The target was the addiction module toxin RelE.

Target sequence: MKRSGPPVFEVRLRSKRVQRELDSLQRIDHERVLNKMNALADAPTPQGCEKLRDSIYRIRVGDIRVIYLVDEDNKRIEVGAIRRRSKRTYRGIDELFR

Starting minibinder sequence: QSRRRIELSPEVRARATAGMSEASQAELQRHAGRSVTIAELKARARELYRRLGISPAERQRRLNIISGLNSGRVPPPNPPEQ

Structure prediction before any mutation:
Amino acid sequence: MKRSGPPVFEVRLRSKRVQRELDSLQRIDHERVLNKMNALADAPTPQGCEKLRDSIYRIRVGDIRVIYLVDEDNKRIEVGAIRRRSKRTYRGIDELFR
Amino acid sequence: QSRRRIELSPEVRARATAGMSEASQAELQRHAGRSVTIAELKARARELYRRLGISPAERQRRLNIISGLNSGRVPPPNPPEQ
Repeated sequence: MKRSGPPVFEVRLRSKRVQRELDSLQRIDHERVLNKMNALADAPTPQGCEKLRDSIYRIRVGDIRVIYLVDEDNKRIEVGAIRRRSKRTYRGIDELFR
Repeated sequence: QSRRRIELSPEVRARATAGMSEASQAELQRHAGRSVTIAELKARARELYRRLGISPAERQRRLNIISGLNSGRVPPPNPPEQ
């Protein structure tokens, strides 16, 4: 699908750690997560996203969870974690974006 | 236990192997066929690129392309600002 004009938000990975998390996914999950992240540029809170706290959101891609921060002032989305579902996916959500 | 192997899209494959001989392109494809994750493929591609004398900057660009970055809207992460 082709869009007119630039995307509304710039989507970035917060750090090399997040890129390593992305790269650890197997082929199908990797493609699905990439597609979802690219789509956030036009719709930062898509149907099915869950607000965790403040401007931090979670979307699910199969059993993978993508946790991201929406900075509306700078029109930026920072992906802070890409992790498989578990009994506890993460602790210290604030630390993902410090 | 059978797991799906990496299959690079035609666009990614073309960019990751630009200027390489057919034999070297086939070697990268064999690495993809032996890899379960992108990280595994990247490790083997890095060694292949080094042996072929591809510059460090171009190696990194191709590795990011294999990660799916630089071919969509998500750029590679910036280095930390000092």

All structures and binding effects described here were predicted rather than measured, and could be mistaken.

## Trial 1: R5K/V36P

The predicted outcome of R5K/V36P for engagement of the target was a large loss against the reference, the best design so far and at this point the starting one. Both positions lay in binder loops, where R5 only grazed target R27 and V36 rested against target Q26. The variant could not be placed reliably on the target, and this trial alone could not separate the two mutations. Neither was kept.

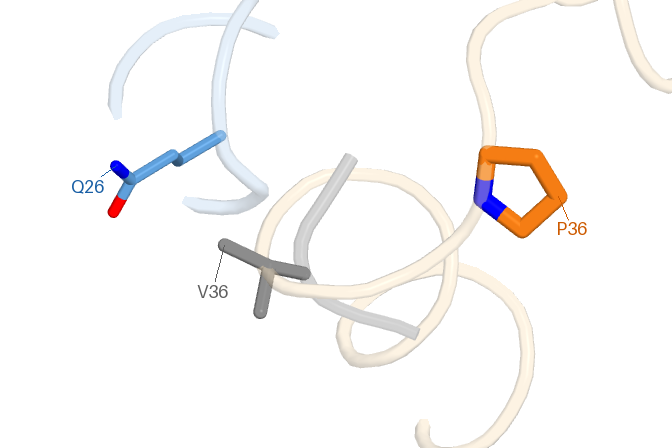
V36P beside target Q26, with the variant overlaid on the reference pose, the old side chain in gray, the new one in orange and the target in blue. In every panel, a dashed line is a polar contact in that particular model; the text follows the consensus of the predictions, so the two can differ.

## Trial 2: R4K/R73K

Applied to this binder, R4K/R73K was predicted to be highly detrimental to binding. Binder loop residue R4 scarcely reached target I28, whereas R73, in the C-terminal loop, made a backbone hydrogen bond to target N38 and a salt bridge with target D42. Lysine keeps arginine's charge but has less reach and fewer hydrogen-bond donors. With no dependable pose for the variant, the loss could not be assigned to either mutation, and both were dropped.

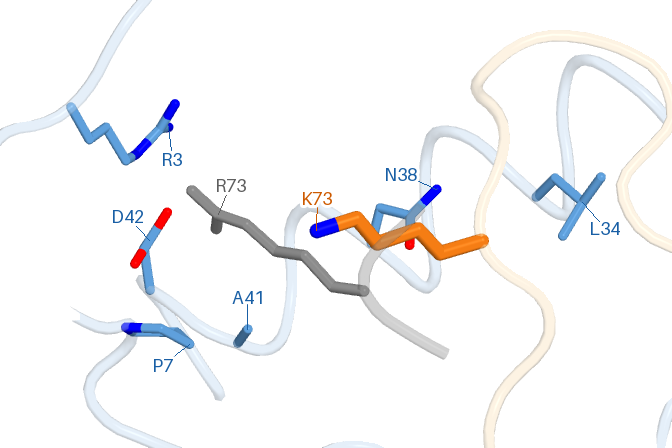
R73K overlaid on the reference pose, with target R3, P7, L34, N38, A41 and D42.

## Trial 3: V36P

V36P alone greatly weakened predicted binding. The binder's valine had packed against target Q26, and with proline no convincing complex emerged. Proline restricts the backbone and removes its amide hydrogen, so it may have distorted the loop leading into helix 3. This mutation was enough to give a loss like that of trial 1 without R5K, and it was discarded.

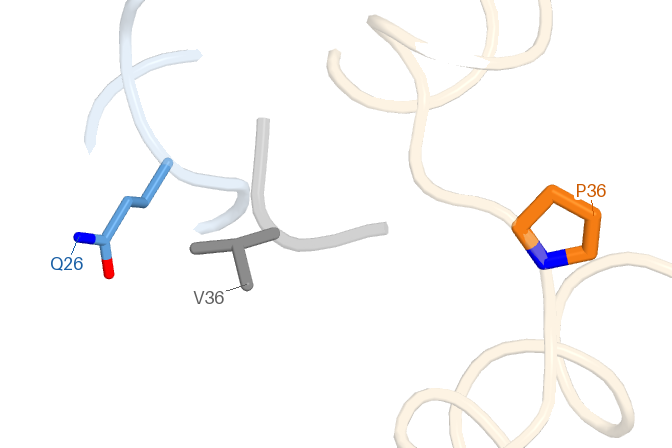
V36P superimposed on the reference pose, next to target Q26.

## Trial 4: I6E/S67K

The computed effect of I6E/S67K on binding, judged against the reference, was a large reduction. Binder loop residue I6 had leaned on target R27, while S67 in helix 4 made a hydrogen bond to target D23 and a backbone hydrogen bond to target H30. The new charges looked complementary to target R27 and D23, yet the variant had no reliable pose. Nonpolar packing or serine's small size may have mattered more than charge. The reference stayed.

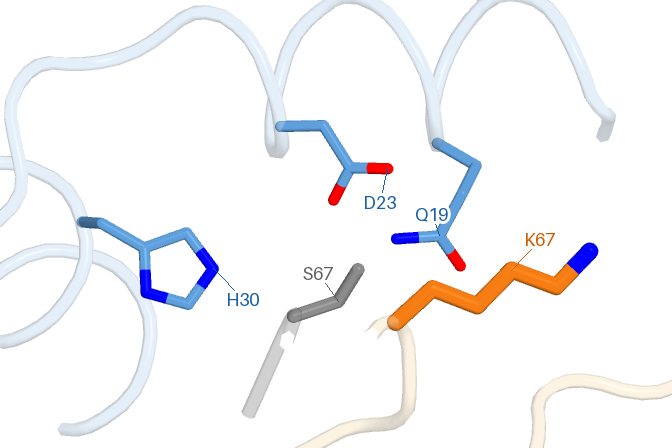
S67K with target Q19, D23 and H30.

## Trial 5: R5K/I38L

For R5K/I38L, the modelled outcome was a large loss of binding. Binder R5 had only brushed target R27, but I38 in helix 3 packed against target D23 and H30 and formed a backbone-to-backbone hydrogen bond with that aspartate. Leucine branches differently from isoleucine and may have fitted less well, although the paired mutation and the lack of a trustworthy pose left this unproven. Both mutations were set aside.

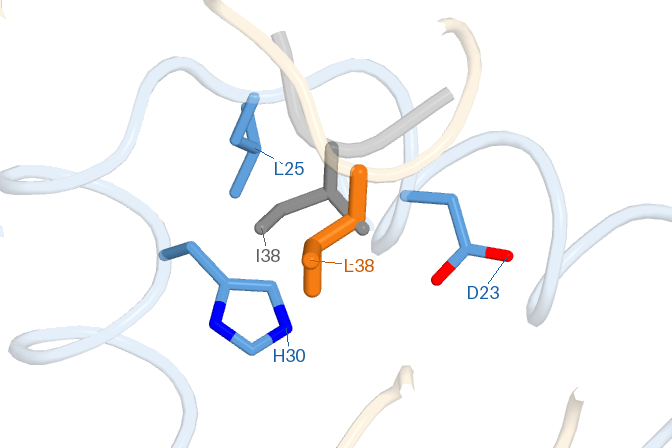
I38L with target D23, L25 and H30.

## Trial 6: S67K/R73H

S67K/R73H was predicted to be very harmful to binding. In the reference, binder S67 hydrogen-bonded with target D23 and H30, and binder R73 engaged target N38 and D42. Lysine needs more room than serine, and histidine, short and mostly uncharged, is a poor substitute in a salt bridge. Either could explain why no clear binding mode was found, and neither was retained.

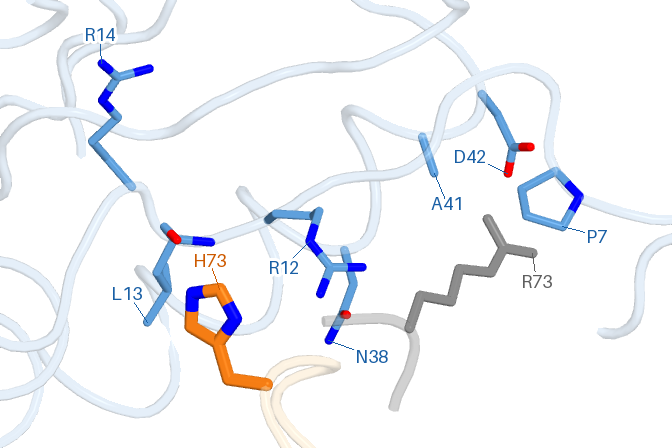
R73H laid onto the reference pose, with target P7, R12, L13, R14, N38, A41 and D42.

## Trial 7: P77Y/N78L

P77Y/N78L sharply weakened computed binding. In the binder's C-terminal loop, P77 had nestled against target L13, S15, K16 and Q19, and N78 lay against target R12. The mutations exchanged a compact, rigid ring for a bulky aromatic one and a polar amide for a hydrocarbon. A poorer fit was plausible, but the new contacts could not be established. The reference was unchanged.

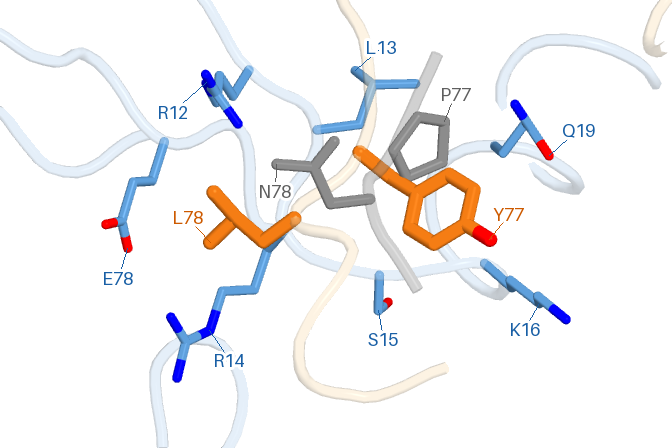
P77Y/N78L with target R12, L13, R14, S15, K16, Q19 and E78.

## Trial 8: H31S/P75K

Judged against the reference, the predicted effect of H31S/P75K on binding was a large improvement. Position 31, in binder helix 2, made no lasting target contact before or after. In the C-terminal loop, P75 had packed against target R12. K75 packed against target E10 and R12 and formed backbone-to-backbone hydrogen bonds with target V11 and L13.

Unlike proline, lysine has a backbone amide hydrogen, which probably helped the loop pair with this target strand, and its charge may have suited target E10. Elsewhere, binder I38 gained a backbone-to-backbone hydrogen bond with target L25, and binder R73 and V74 gained packing against target A41 and L34, respectively. Binder V36 lost its contact with target Q26. The contacts pointed toward P75K, but neither mutation was tested alone. Both were carried into the new reference.

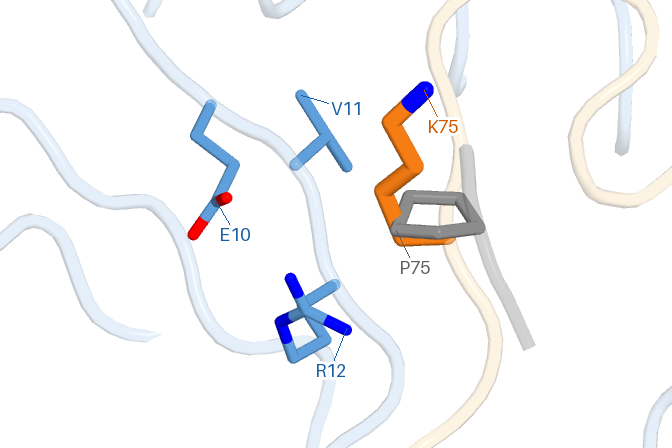
P75K with target E10, V11 and R12.

## Trial 9: A43R

The computed outcome of A43R for target engagement was an improvement. Neither alanine nor arginine at this site in binder helix 3 touched the target consistently. Binder V36 regained its packing against target Q26, while binder I38 lost its backbone bond with target L25. These shifts did not clearly explain the gain. A43R joined H31S/P75K in the reference.

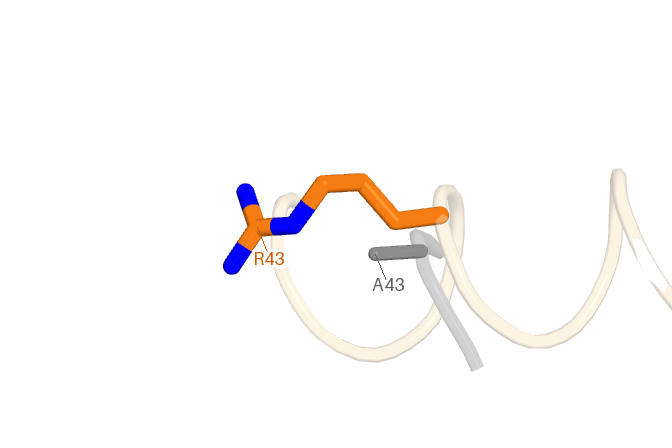
A43R, with no target residue near enough to be drawn.

## Trial 10: I6Y/R73Q

Applied to the updated reference, I6Y/R73Q was predicted to be strongly detrimental to binding. Binder I6 had packed against target R27, while binder R73 lay against target P7 and A41 in addition to bonding with target N38 and D42. Glutamine cannot form a salt bridge, and tyrosine is much bulkier than isoleucine. The variant's placement was too uncertain to favor either explanation, and the pair was rejected.

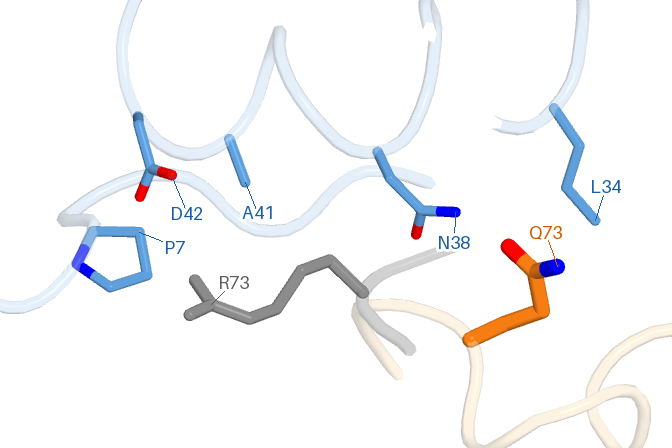
R73Q overlaid on the reference pose, with target P7, L34, N38, A41 and D42.

## Trial 11: I6L

I6L weakened predicted binding. Leucine in this binder loop packed against target R27, as isoleucine had, so the contacts did not account for the difference. Isoleucine's branch close to the backbone may have given a better fit or a steadier loop. The reference kept I6.

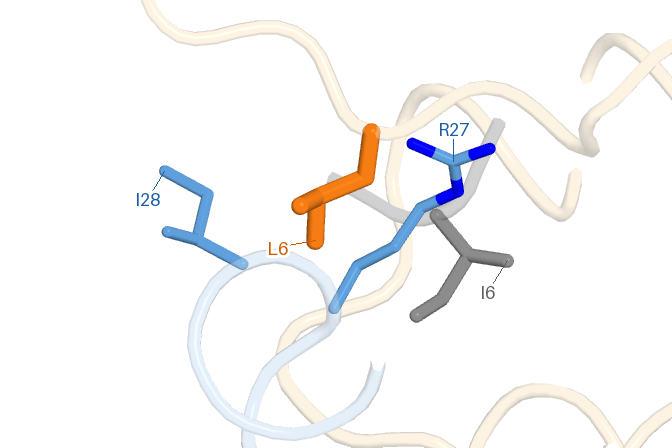
I6L with target R27 and I28.

## Trial 12: R4P

The modelled effect of R4P on binding, relative to the reference, was roughly neutral. Binder R4 had only skimmed target Q26 and R27, whereas proline packed against target R27 and I28. This loop position therefore accepted proline, but closer contact did not translate into a predicted advantage. The mutation was not carried forward.

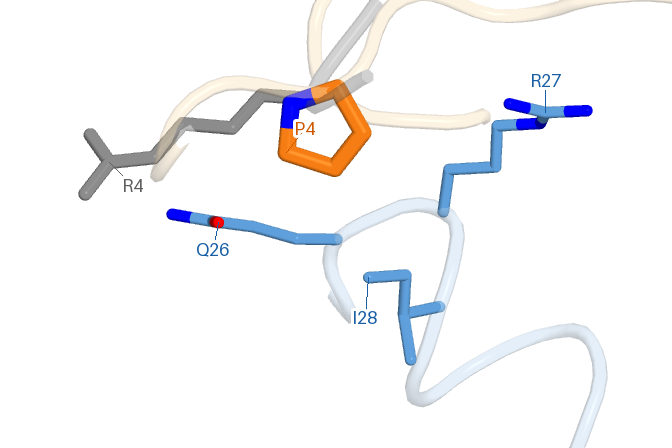
R4P with target Q26, R27 and I28.

## Trial 13: V74P

The predicted outcome of V74P was a large loss of binding. Binder loop residue V74 had sat against target V11, L13, L34, M37 and N38, a mostly hydrophobic patch between strand and helix, and made a backbone hydrogen bond to target N38. No credible pose was obtained with proline. Although also nonpolar, its ring probably could not reproduce valine's shape and backbone geometry. V74 stayed.

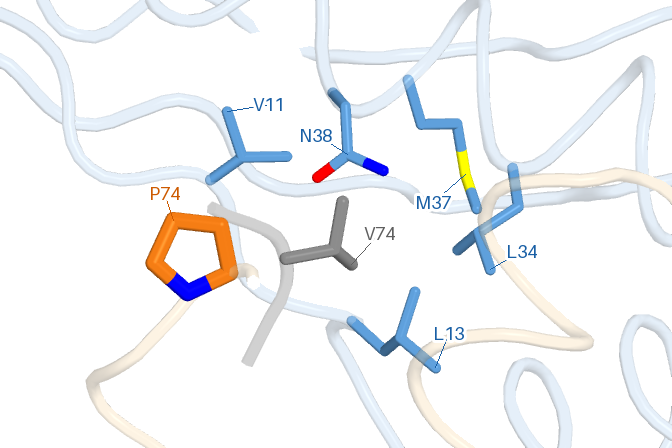
V74P superimposed on the reference pose, with target V11, L13, L34, M37 and N38.

## Trial 14: N64H

In this binder, N64H was predicted to be severely detrimental to binding. N64 in binder helix 4 had hydrogen-bonded to target Q19, which histidine hardly contacted. The larger ring presumably could not put a donor or acceptor where the amide had. Binder I38 recovered its backbone bond with target L25, while binder V36 lost its packing against target Q26. The mutation was dropped.

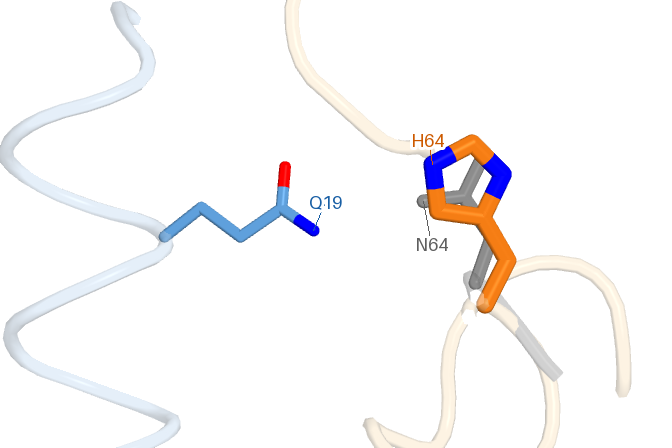
N64H beside target Q19.

## Trial 15: R73K/P76A

R73K/P76A greatly weakened modelled binding. Binder K73 preserved the backbone hydrogen bond to target N38, the salt bridge with target D42 and the contact with target A41, and it packed against target N38 but no longer against target P7. Binder A76, like the proline it replaced, made a backbone hydrogen bond to target R12.

Farther away, binder E7 and I38 gained backbone hydrogen bonds with target R27 and L25, respectively, while binder V36 lost its packing against target Q26 and binder N64 its hydrogen bond to target Q19. Arginine's broader surface or proline's rigidity may have helped seat the binder, but the trial did not distinguish them. Neither mutation was kept.

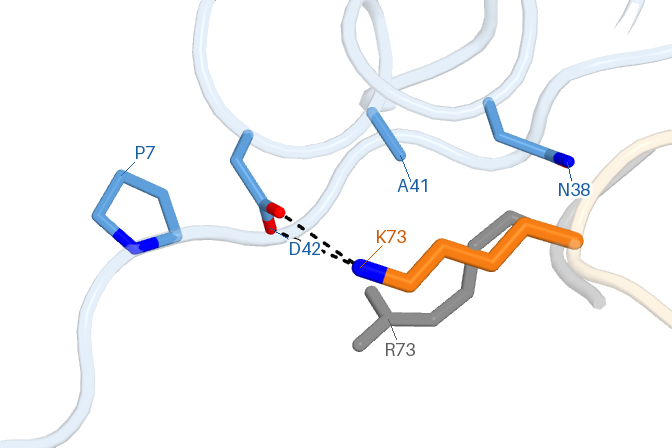
R73K with target P7, N38, A41 and D42.

## Trial 16: P77Q

Against the reference, the computed effect of P77Q on binding was a large reduction. Binder P77 had fitted against target L13, S15, K16 and Q19, and the glutamine variant had no well-defined pose. This single mutation suggested that the site favored proline's compact, rigid ring, in keeping with the loss seen for P77Y/N78L. The reference kept P77.

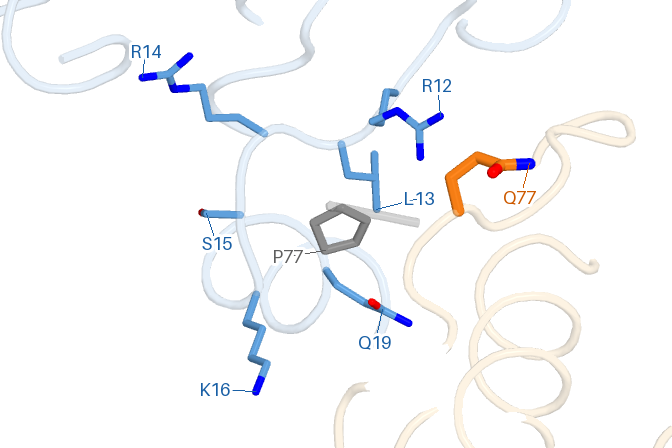
P77Q laid onto the reference pose, with target R12, L13, R14, S15, K16 and Q19.

## The resulting design

The best design overall carried H31S/A43R/P75K. It was predicted to bind far better than the starting minibinder, and its interface was modelled with confidence.

Final sequence: QSRRRIELSPEVRARATAGMSEASQAELQRSAGRSVTIAELKRRARELYRRLGISPAERQRRLNIISGLNSGRVKPPNPPEQ

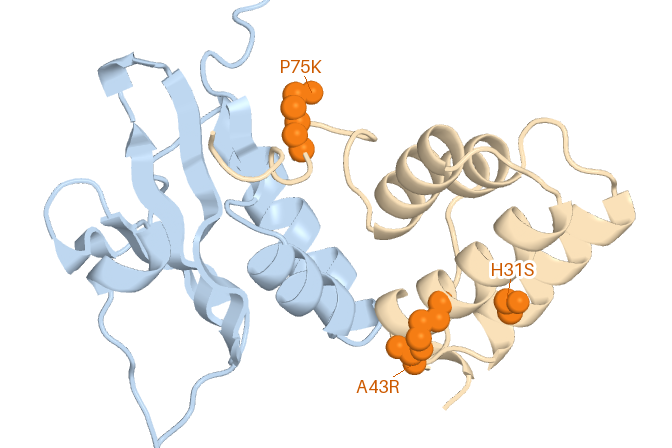
The whole final complex, with the target in pale blue, the binder in pale orange and the side chains of H31S/A43R/P75K as orange spheres.

The predictions favored a binder whose C-terminal loop lay along the target strand from E10 to L13. In that loop, they favored valine at 74 for the hydrophobic patch, a backbone able to pair with the strand at 75, as lysine's was, and a compact proline at 77. Binder R73 supplied a long, positive side chain for target D42. Every variant that replaced it fared far worse, although each also carried another mutation.

Elsewhere, the preferred design surrounded target D23 with binder I38, A39, the positively charged K42 and the small, polar S67. Single mutations supported asparagine at binder position 64 for target Q19, and β-branched, nonpolar residues at binder positions 6 and 36 for target R27 and Q26. Arginine at binder position 43 helped without a steady contact, while the contribution of binder S31 remained unknown.

The predictions argued against proline at binder positions 36 and 74, histidine at 64, glutamine at 77 and, from paired mutations only, lysine at 67. They also cautioned against assuming that a similar side chain will do, since even I6L reduced predicted binding.